# Side-chain replacements in a nanobody against cyclic pyranopterin monophosphate synthase

Target, cyclic pyranopterin monophosphate synthase from Galdieria: MVDVSNKETTVRSATAEAKVFIGEEVYKKLLDSKHSDIIETAKGNLFAVAQIAGIQAAKRTSELIPLCHPLLLHHVDIQLSLDRGQHLIYIRSTVKTKAETGVEMEALTAVTASALTVYDMCKSWSKRICIQQIQLLRKSGGKSGLYEKDSFSASPPYKEDLS

Starting nanobody (VHH): QVQLVESGGGLVQAGGSLRLSCAASRRTENIARYAWFRQAPGKEREFVAKINELLGKITYGDSVKGRFTISRDKGKNTVYLQMDSLKPEDTAVYYCAASRWATFGVGEEYFDYWGQGTQVTVSS

Predicted starting complex, target first:
């Protein structure tokens, strides 16, 4: 656990991403409804449940990651996208706080829990589901300033916080 | 790339109704939600309504609840905004927007694709 007692409280944000390969078989099952793009499973709406799981996990990060400081989060946003051509689900988290340490682990934990939730809700249809990448895309705030992954796309939108 | 074209704007008396349409140039496989925004002269762009197809949820801005209705015709690849009980304060340019991302956020930063806008003018 890093000693942060001498660090200033600043606005901090982080964005992370997970990719979940679901394959054509799961993709067809999710969208094999008569006239709706609503993604339903036996356990409920896939994207809604995964989104809630990620939000909840972000708030509980210090319970899972032993050396992380407990933080009060001021904002947690979970975004999900279905790539119909590649049969991937993209999950992006953005977490914001005002604190003495960053929220990279909260953002990473959020997309990890969301990805596991996608896996769980679809696993009866395929054994080939794969969580392919979990990575930090962007962080800002604190004295170290901005980090942004070289291949980071500007989609989805996010606000840069450089204060 | 998705192109969005709004239509149906015009001049209407207070208390009247208009229906705006937003036609997408083609169906995109990855669109998760559509929204309407508006911008009055000298003001920032304001959220009006959102339909999130992948989450199955419709959301309205507080100033239009009960008066405006967003809907979608998937067969025509078109989104509508039915505007009833119009007020002079509803005078603005109305924009259609779309995003590939399913989220609860309603700010304009959450939308990737935008139309050119259609003028709505409500006279007293």
């Amino acid at each position: 656990m890093v000693d942060v007692s001498n660090k200033e409280t600043t606005v901090r944000s982080a964005t992370a991403e997970a990719k979940v390969f679901i394959g054509e078989e799961v993709y067809k099952k999710l969208l094999d409804s008569k006239h709706s793009d609503i993604i339903e499973t036996a356990k409920g709406n896939l994207f809604a449940v995964a989104q809630i799981a990620g939000i909840q996990a972000a708030k509980r990060t210090s319970e899972l990651i032993p050396l992380c400081h407990p933080l009060l989060l001021h904002h947690v946003d979970i975004q999900l996208s279905l790539d119909r051509g590649q049969h991937l689900i993209y999950i992006r988290s953005t977490v914001k706080t005002k604190a003495e340490t960053g929220v990279e682990m909260e953002a990473l934990t959020a997309v990890t829990a969301s990805a596991l939730t996608v896996y769980d809700m679809c696993k009866s249809w395929s054994k080939r589901i794969c969580i392919q990448q979990i990575q930090l895309l962007r962080k800002s705030g604190g004295k170290s300033g901005l980090y942004e992954k070289d291949s980071f796309s500007a989609s989805p939108p996010y606000k840069e916080d450089l204060s | 790339q998705v192109q969005l074209v709004e239509s149906g704007g015009g001049l209407v008396q207070a208390g009247g109704s208009l229906r705006l349409s937003c036609a997408a140039s083609r169906r995109t496989e990855n669109i998760a939600r559509y929204a309407w925004f508006r911008q009055a002269p000298g003001k920032e762009r304001e959220f009006v309504a959102k339909i999130n197809e992948l989450l199955g949820k419709i959301t309205y801005g507080d100033s239009v609840k009960g008066r405006f209705t967003i809907s979608r015709d998937k067969g025509k690849n078109t989104v509508y905004l039915q505007m009833d009980s119009l007020k002079p304060e509803d005078t603005a340019v109305y924009y259609c927007a779309a995003s590939r991302w399913a989220t609860f956020g309603v700010g304009e930063e959450y939308f990737d694709y935008w139309g050119q806008g259609t003028q709505v003018t409500v006279s007293s």

The site spans target strands, a neighbouring helix and several loops. The binder's CDR3 loop lies along the target strand from Asp77 to Ser81, while CDR2 places Leu54 and Leu55 against target Phe47 on the helix. CDR1 hydrogen-bonds to the target loop at Arg84.

All structures and outcomes here are computed predictions, and none has been tested by experiment. Numbering runs sequentially along each chain and follows no antibody scheme. Each trial modifies the current lead, the best design so far.

## Trial 1: Ala102Tyr and Tyr110Asn

Ala102Tyr and Tyr110Asn, both in CDR3, together have a negative predicted effect. In the starting design, binder Ala102 touches target Phe47 and shares a backbone hydrogen bond with target Leu80, while binder Tyr110 rests against target Asp77. The variant cannot be placed reliably on the target, and this trial does not separate the two replacements.

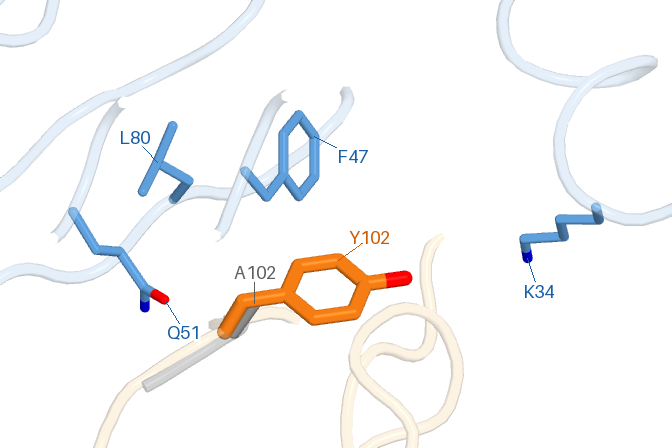
Ala102Tyr near target Phe47, Gln51 and Leu80, with the old side chain gray, the new one orange and target residues blue. Only one of the repeated predictions is pictured each time, with dashes for its possible hydrogen bonds; the description keeps to bonds found in a majority of the models.

## Trial 2: Trp101Arg

For Trp101Arg in CDR3, the predicted effect is negative. The tryptophan lies against target Gln79, Leu80, Ser81, Tyr90, Arg92, Ser155 and Pro156, and hydrogen-bonds to Ser155. With arginine, no dependable complex emerges. A flexible cation is probably a poor substitute for the broad ring, especially beside target Arg92.

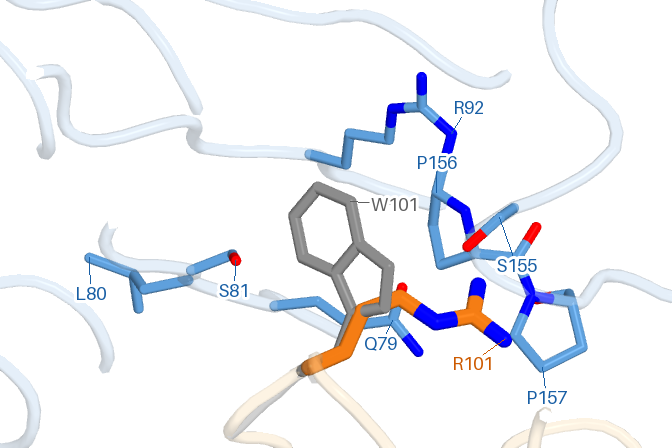
Trp101Arg overlaid on the earlier pose, with target Gln79, Ser81, Arg92, Ser155 and Pro156.

## Trial 3: Glu109Arg and Tyr110Phe

Combining Glu109Arg with Tyr110Phe in CDR3 gives a negative predicted effect. Binder Glu109 only grazes target Pro157, and binder Tyr110 contacts target Asp77. The variant's position is uncertain, so the cost could come from the charge reversal, the missing hydroxyl or both.

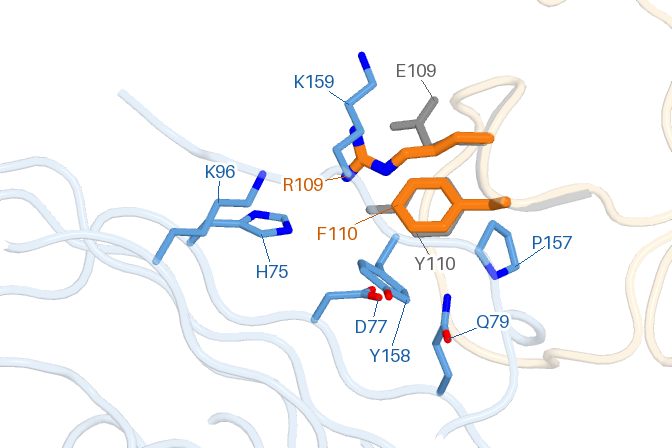
Glu109Arg and Tyr110Phe overlaid on the earlier pose, near target Asp77, Gln79 and Pro157.

## Trial 4: Ala102Gly

The predicted effect of Ala102Gly is negative. Glycine removes the methyl group beside target Phe47, and the binder no longer has a well-defined placement. Glycine could in principle keep the backbone hydrogen bond to target Leu80, but its flexibility may make that geometry harder to hold.

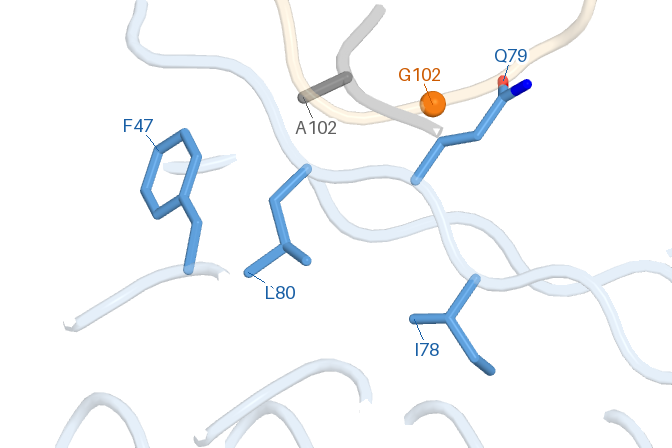
Ala102Gly with target Phe47, Ile78, Gln79 and Leu80.

## Trial 5: Tyr110Asn

On its own, Tyr110Asn has a negative predicted effect, and the starting design remains the current lead. No trustworthy pose is found, perhaps because the short amide cannot cover target Asp77 as the ring does. This replacement could therefore account for trial 1, which leaves the effect of Ala102Tyr unresolved.

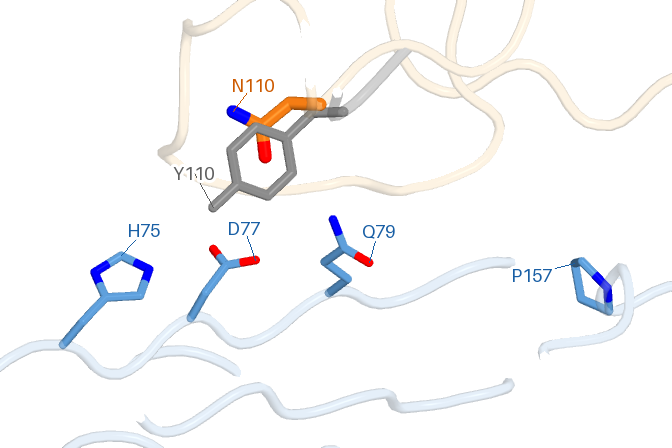
Tyr110Asn with target His75, Asp77, Gln79 and Pro157.

## Trial 6: Ala102Ser and Thr103Ser

Ala102Ser and Thr103Ser in CDR3 have a large positive predicted effect, and both carry forward into the current lead. Binder Ser102 keeps the contact with target Phe47 and the backbone bond to target Leu80. Binder Ser103 retains threonine's hydrogen bond to target Asp77, but gives up the bond to the target Ile78 backbone and the contact with target Gln79. In CDR2, Leu54 gains a backbone hydrogen bond with target Ile39.

Small polar residues may let the loop settle more comfortably along the strand. The contacts do not explain the size of the gain, however, and neither replacement can take the credit alone.

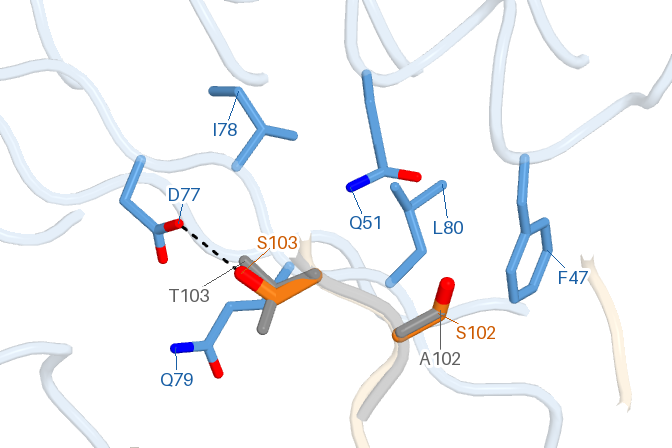
Ala102Ser and Thr103Ser beside target Phe47, Gln51 and Asp77 through Leu80.

## Trial 7: Ser102Ile

With Ser102Ile, the predicted effect is strongly negative. The serine sits against target Phe47 while its backbone pairs with target Leu80, whereas the isoleucine variant finds no reliable pose. A bulky, branched side chain probably does not fit where the two backbones approach so closely.

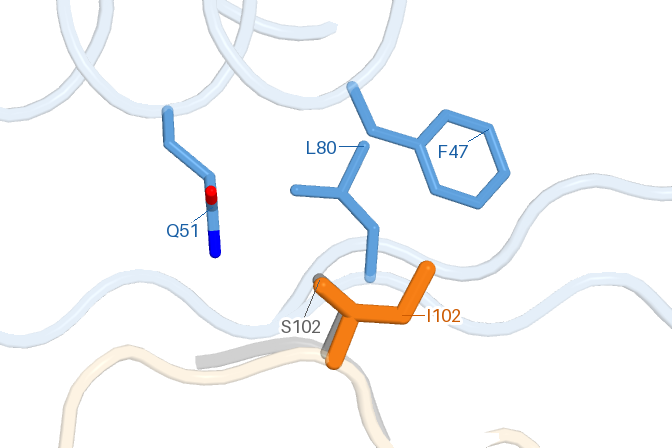
Ser102Ile with target Phe47, Gln51 and Leu80.

## Trial 8: Leu54Thr

Leu54Thr in CDR2 has a negative predicted effect. Threonine keeps the contacts with target Ile39 and Phe47, including the backbone bond to Ile39, but loses the contact with target Asp37 and the hydrogen bond to target Asn45. New CDR3 contacts with target Gln51, Pro157 and Tyr158 do not compensate. Leucine's longer nonpolar side chain seems better suited to this patch.

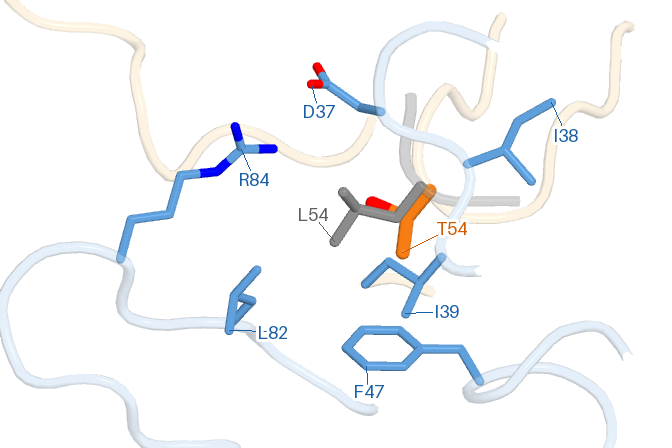
Leu54Thr among target Asp37, Ile38, Ile39, Phe47 and Leu82.

## Trial 9: Phe104Lys

A large negative predicted effect follows from Phe104Lys in CDR3. The phenylalanine leans on Gln51 of the target helix, and the lysine variant cannot be positioned with confidence. With target Ile52 and Ile55 nearby, this surface likely suits a nonpolar ring better than a charge that needs water around it.

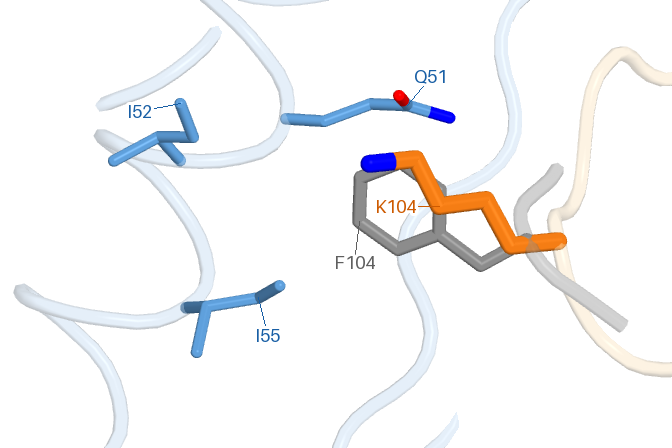
Phe104Lys facing target Gln51, Ile52 and Ile55.

## Trial 10: Ser103Asp

Ser103Asp is strongly negative in its predicted effect. The serine hydrogen-bonds to target Asp77, and the variant has no dependable binding geometry. Aspartate replaces a hydrogen-bond donor with a negative charge beside another carboxylate, so repulsion is a plausible cause.

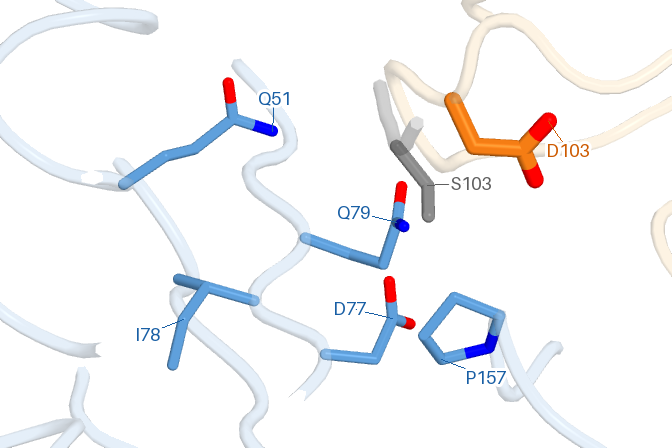
Ser103Asp near target Gln51, Asp77, Ile78 and Gln79.

## Trial 11: Ser103His

At the same position, Ser103His also has a large negative predicted effect. Histidine can donate a hydrogen bond, but the modelled complex is too uncertain to show whether it reaches target Asp77. Taken with the aspartate result, this suggests that the position prefers a compact hydroxyl side chain.

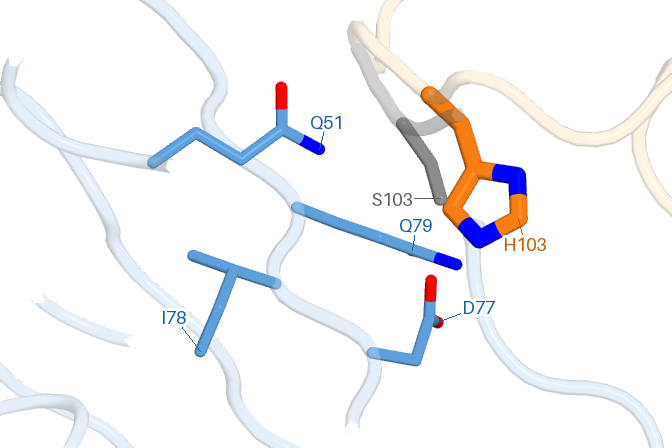
Ser103His with target Gln51, Asp77, Ile78 and Gln79.

## Trial 12: Arg33Gln

The predicted effect of Arg33Gln in CDR1 is positive, and the replacement joins the current lead. Neither side chain makes a steady contact with the target, but the pose shifts. Binder Leu54 trades its contact with target Asp37 and its backbone bond with target Ile39 for packing against target Ile38 and Leu82. Binder Ser102 gains a hydrogen bond to target Gln51, and binder Glu53 no longer sits close to the like charge of target Asp37.

The benefit appears indirect, possibly through reduced repulsion and a more hydrophobic setting for the leucine.

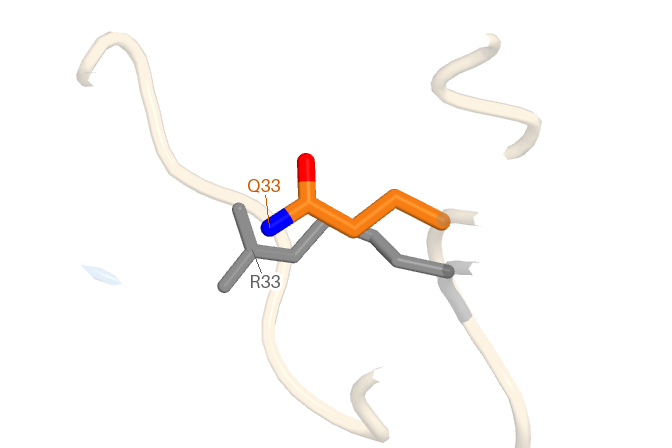
Arg33Gln, with no target residue close enough to be drawn.

## Trial 13: Asp112Glu

Asp112Glu in CDR3 brings a positive predicted effect and is carried forward. Binder Asp112 hydrogen-bonds to target Ser155 in the starting design but has no steady contact by this stage. Glutamate, one methylene longer, touches that serine and restores the bond, probably through its extra reach. Binder Arg100 also gains salt bridges to target Glu160 and Asp161, while binder Ser102 loses its bond to target Gln51.

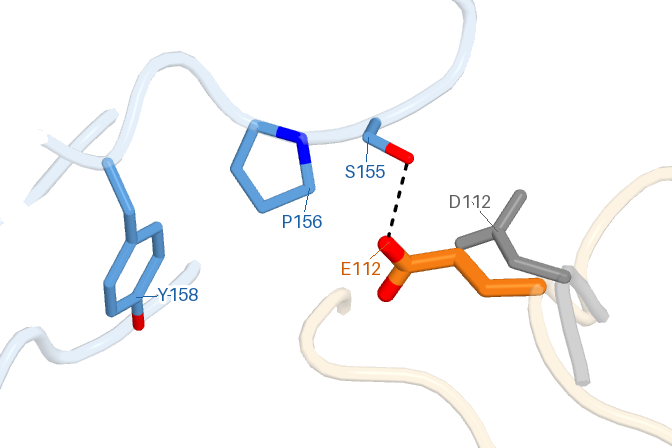
Asp112Glu beside target Ser155, Pro156 and Tyr158.

## Trial 14: Asn30Ile and Phe104Tyr

Pairing Asn30Ile in CDR1 with Phe104Tyr in CDR3 gives a strongly negative predicted effect. The asparagine hydrogen-bonds to the backbone of target Arg84 and touches target Tyr158, whereas isoleucine only rests against that arginine. The phenylalanine now covers target Gln51, Ile52 and Ile55, but tyrosine merely brushes target Gln51 and Asp77.

Binder Glu29 and Arg100 lose their backbone bonds to target Arg84 and Ser81 respectively, and binder Leu54 leaves target Leu82, although binder Ser103 gains contact with target Gln79. Either the lost amide or a hydroxyl added near a nonpolar surface could be responsible.

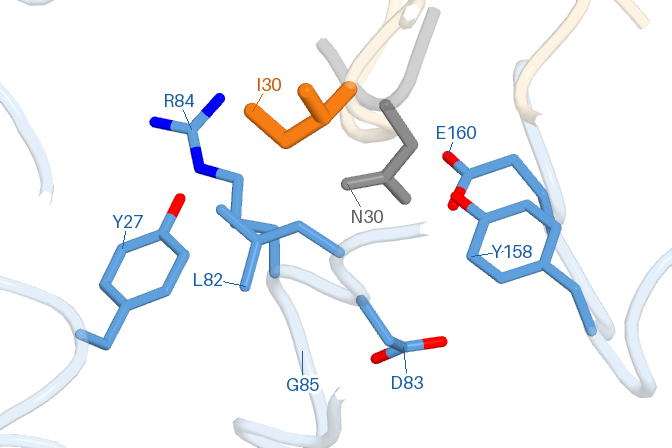
Asn30Ile near target Asp83, Arg84, Gly85 and Tyr158.

## Trial 15: Leu54Ser

For Leu54Ser, the predicted effect is negative. Serine keeps the contacts with target Phe47 and Asn45 and adds a backbone bond with target Ile39, but no longer reaches target Ile38 or Leu82. Binder Glu53 is again close to target Asp37, and binder Arg100 exchanges its salt bridge with target Asp161 for a bond to the target Tyr158 backbone. As with threonine, a short polar side chain seems unable to replace leucine's hydrophobic bulk.

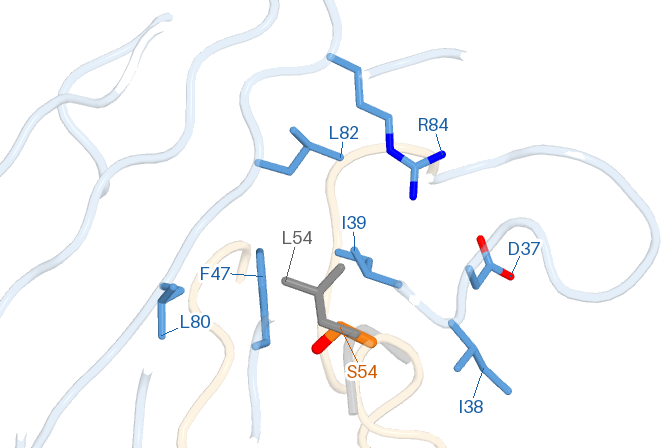
Leu54Ser among target Asp37, Ile38, Ile39, Phe47 and Leu82.

## Trial 16: Leu55Tyr

Leu55Tyr in CDR2 produces a large negative predicted effect. Leucine contacts target Phe47 and Ala48, while tyrosine keeps only the alanine. Neighbouring binder Leu54 also loses target Leu82. The larger, rigid ring may fit poorly against the helix and disturb the adjacent packing.

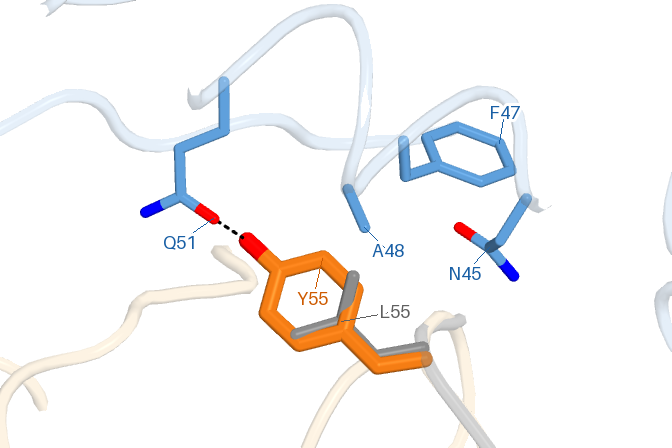
Leu55Tyr with target Asn45, Phe47, Ala48 and Gln51.

## Trial 17: Leu54Arg and Ser103Asp

When Leu54Arg and Ser103Asp are made together, the predicted effect is strongly negative. In the current lead, binder Leu54 nestles among target Ile38, Phe47 and Leu82, and binder Ser103 only skims target Gln51 and Gln79. The variant has no reliable placement. Arginine would bring a charge into a hydrophobic patch, but Ser103Asp alone is damaging in trial 10, so arginine's share is unknown.

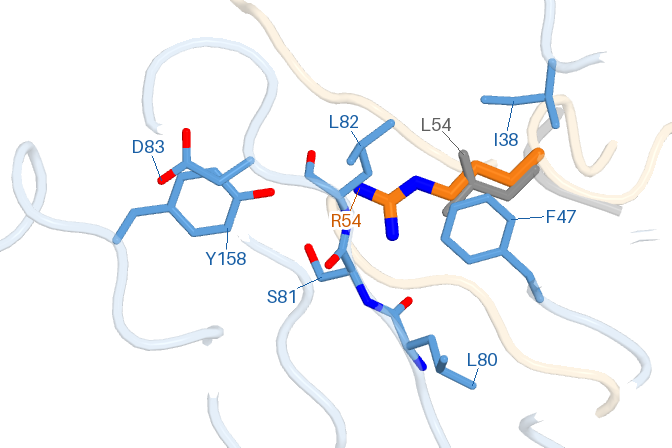
Leu54Arg overlaid on the earlier pose, near target Ile38, Phe47, Leu80 and Leu82.

## The final design

The best design carries Arg33Gln, Ala102Ser, Thr103Ser and Asp112Glu. Their combined predicted effect relative to the start is strongly positive, and the interface is modelled with confidence.

Final nanobody: QVQLVESGGGLVQAGGSLRLSCAASRRTENIAQYAWFRQAPGKEREFVAKINELLGKITYGDSVKGRFTISRDKGKNTVYLQMDSLKPEDTAVYYCAASRWSSFGVGEEYFEYWGQGTQVTVSS

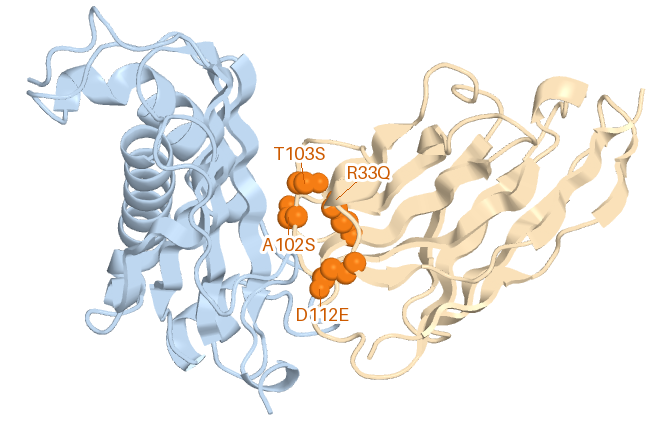
The whole final complex, with the target pale blue, the binder pale orange and side chains that differ from the start as orange spheres.

## What this target wants from a binder

The predictions favor a CDR3 with small residues along the target strand and aromatic rings on either side. Binder Trp101 spans the target strands and the loop around Ser155, binder Phe104 covers target Gln51, Ile52 and Ile55, and binder Tyr110 meets target Asp77 and Gln79. Serines at binder positions 102 and 103 are favored as a pair, with the backbone of 102 bonded to target Leu80.

In CDR2, the predictions favor leucines at 54 and 55 against the hydrophobic surface of target Ile38, Phe47, Ala48 and Leu82. Polar contacts surround this core: binder Glu112 reaches target Ser155, binder Arg100 pairs with target Glu160 and Asp161, and binder Glu29 and Asn30 hydrogen-bond to target Arg84. Binder Arg27 and framework Lys74 form salt bridges with target Glu160 and Asp37 respectively, though no trial tests them. Glutamine is preferred to arginine at binder position 33, apparently through its influence on the pose.

On the binder, the predictions argue against glycine or isoleucine at 102, aspartate or histidine at 103, positive charges in place of the rings at 101 and 104, asparagine at 110, short polar residues at 54 and tyrosine at 55.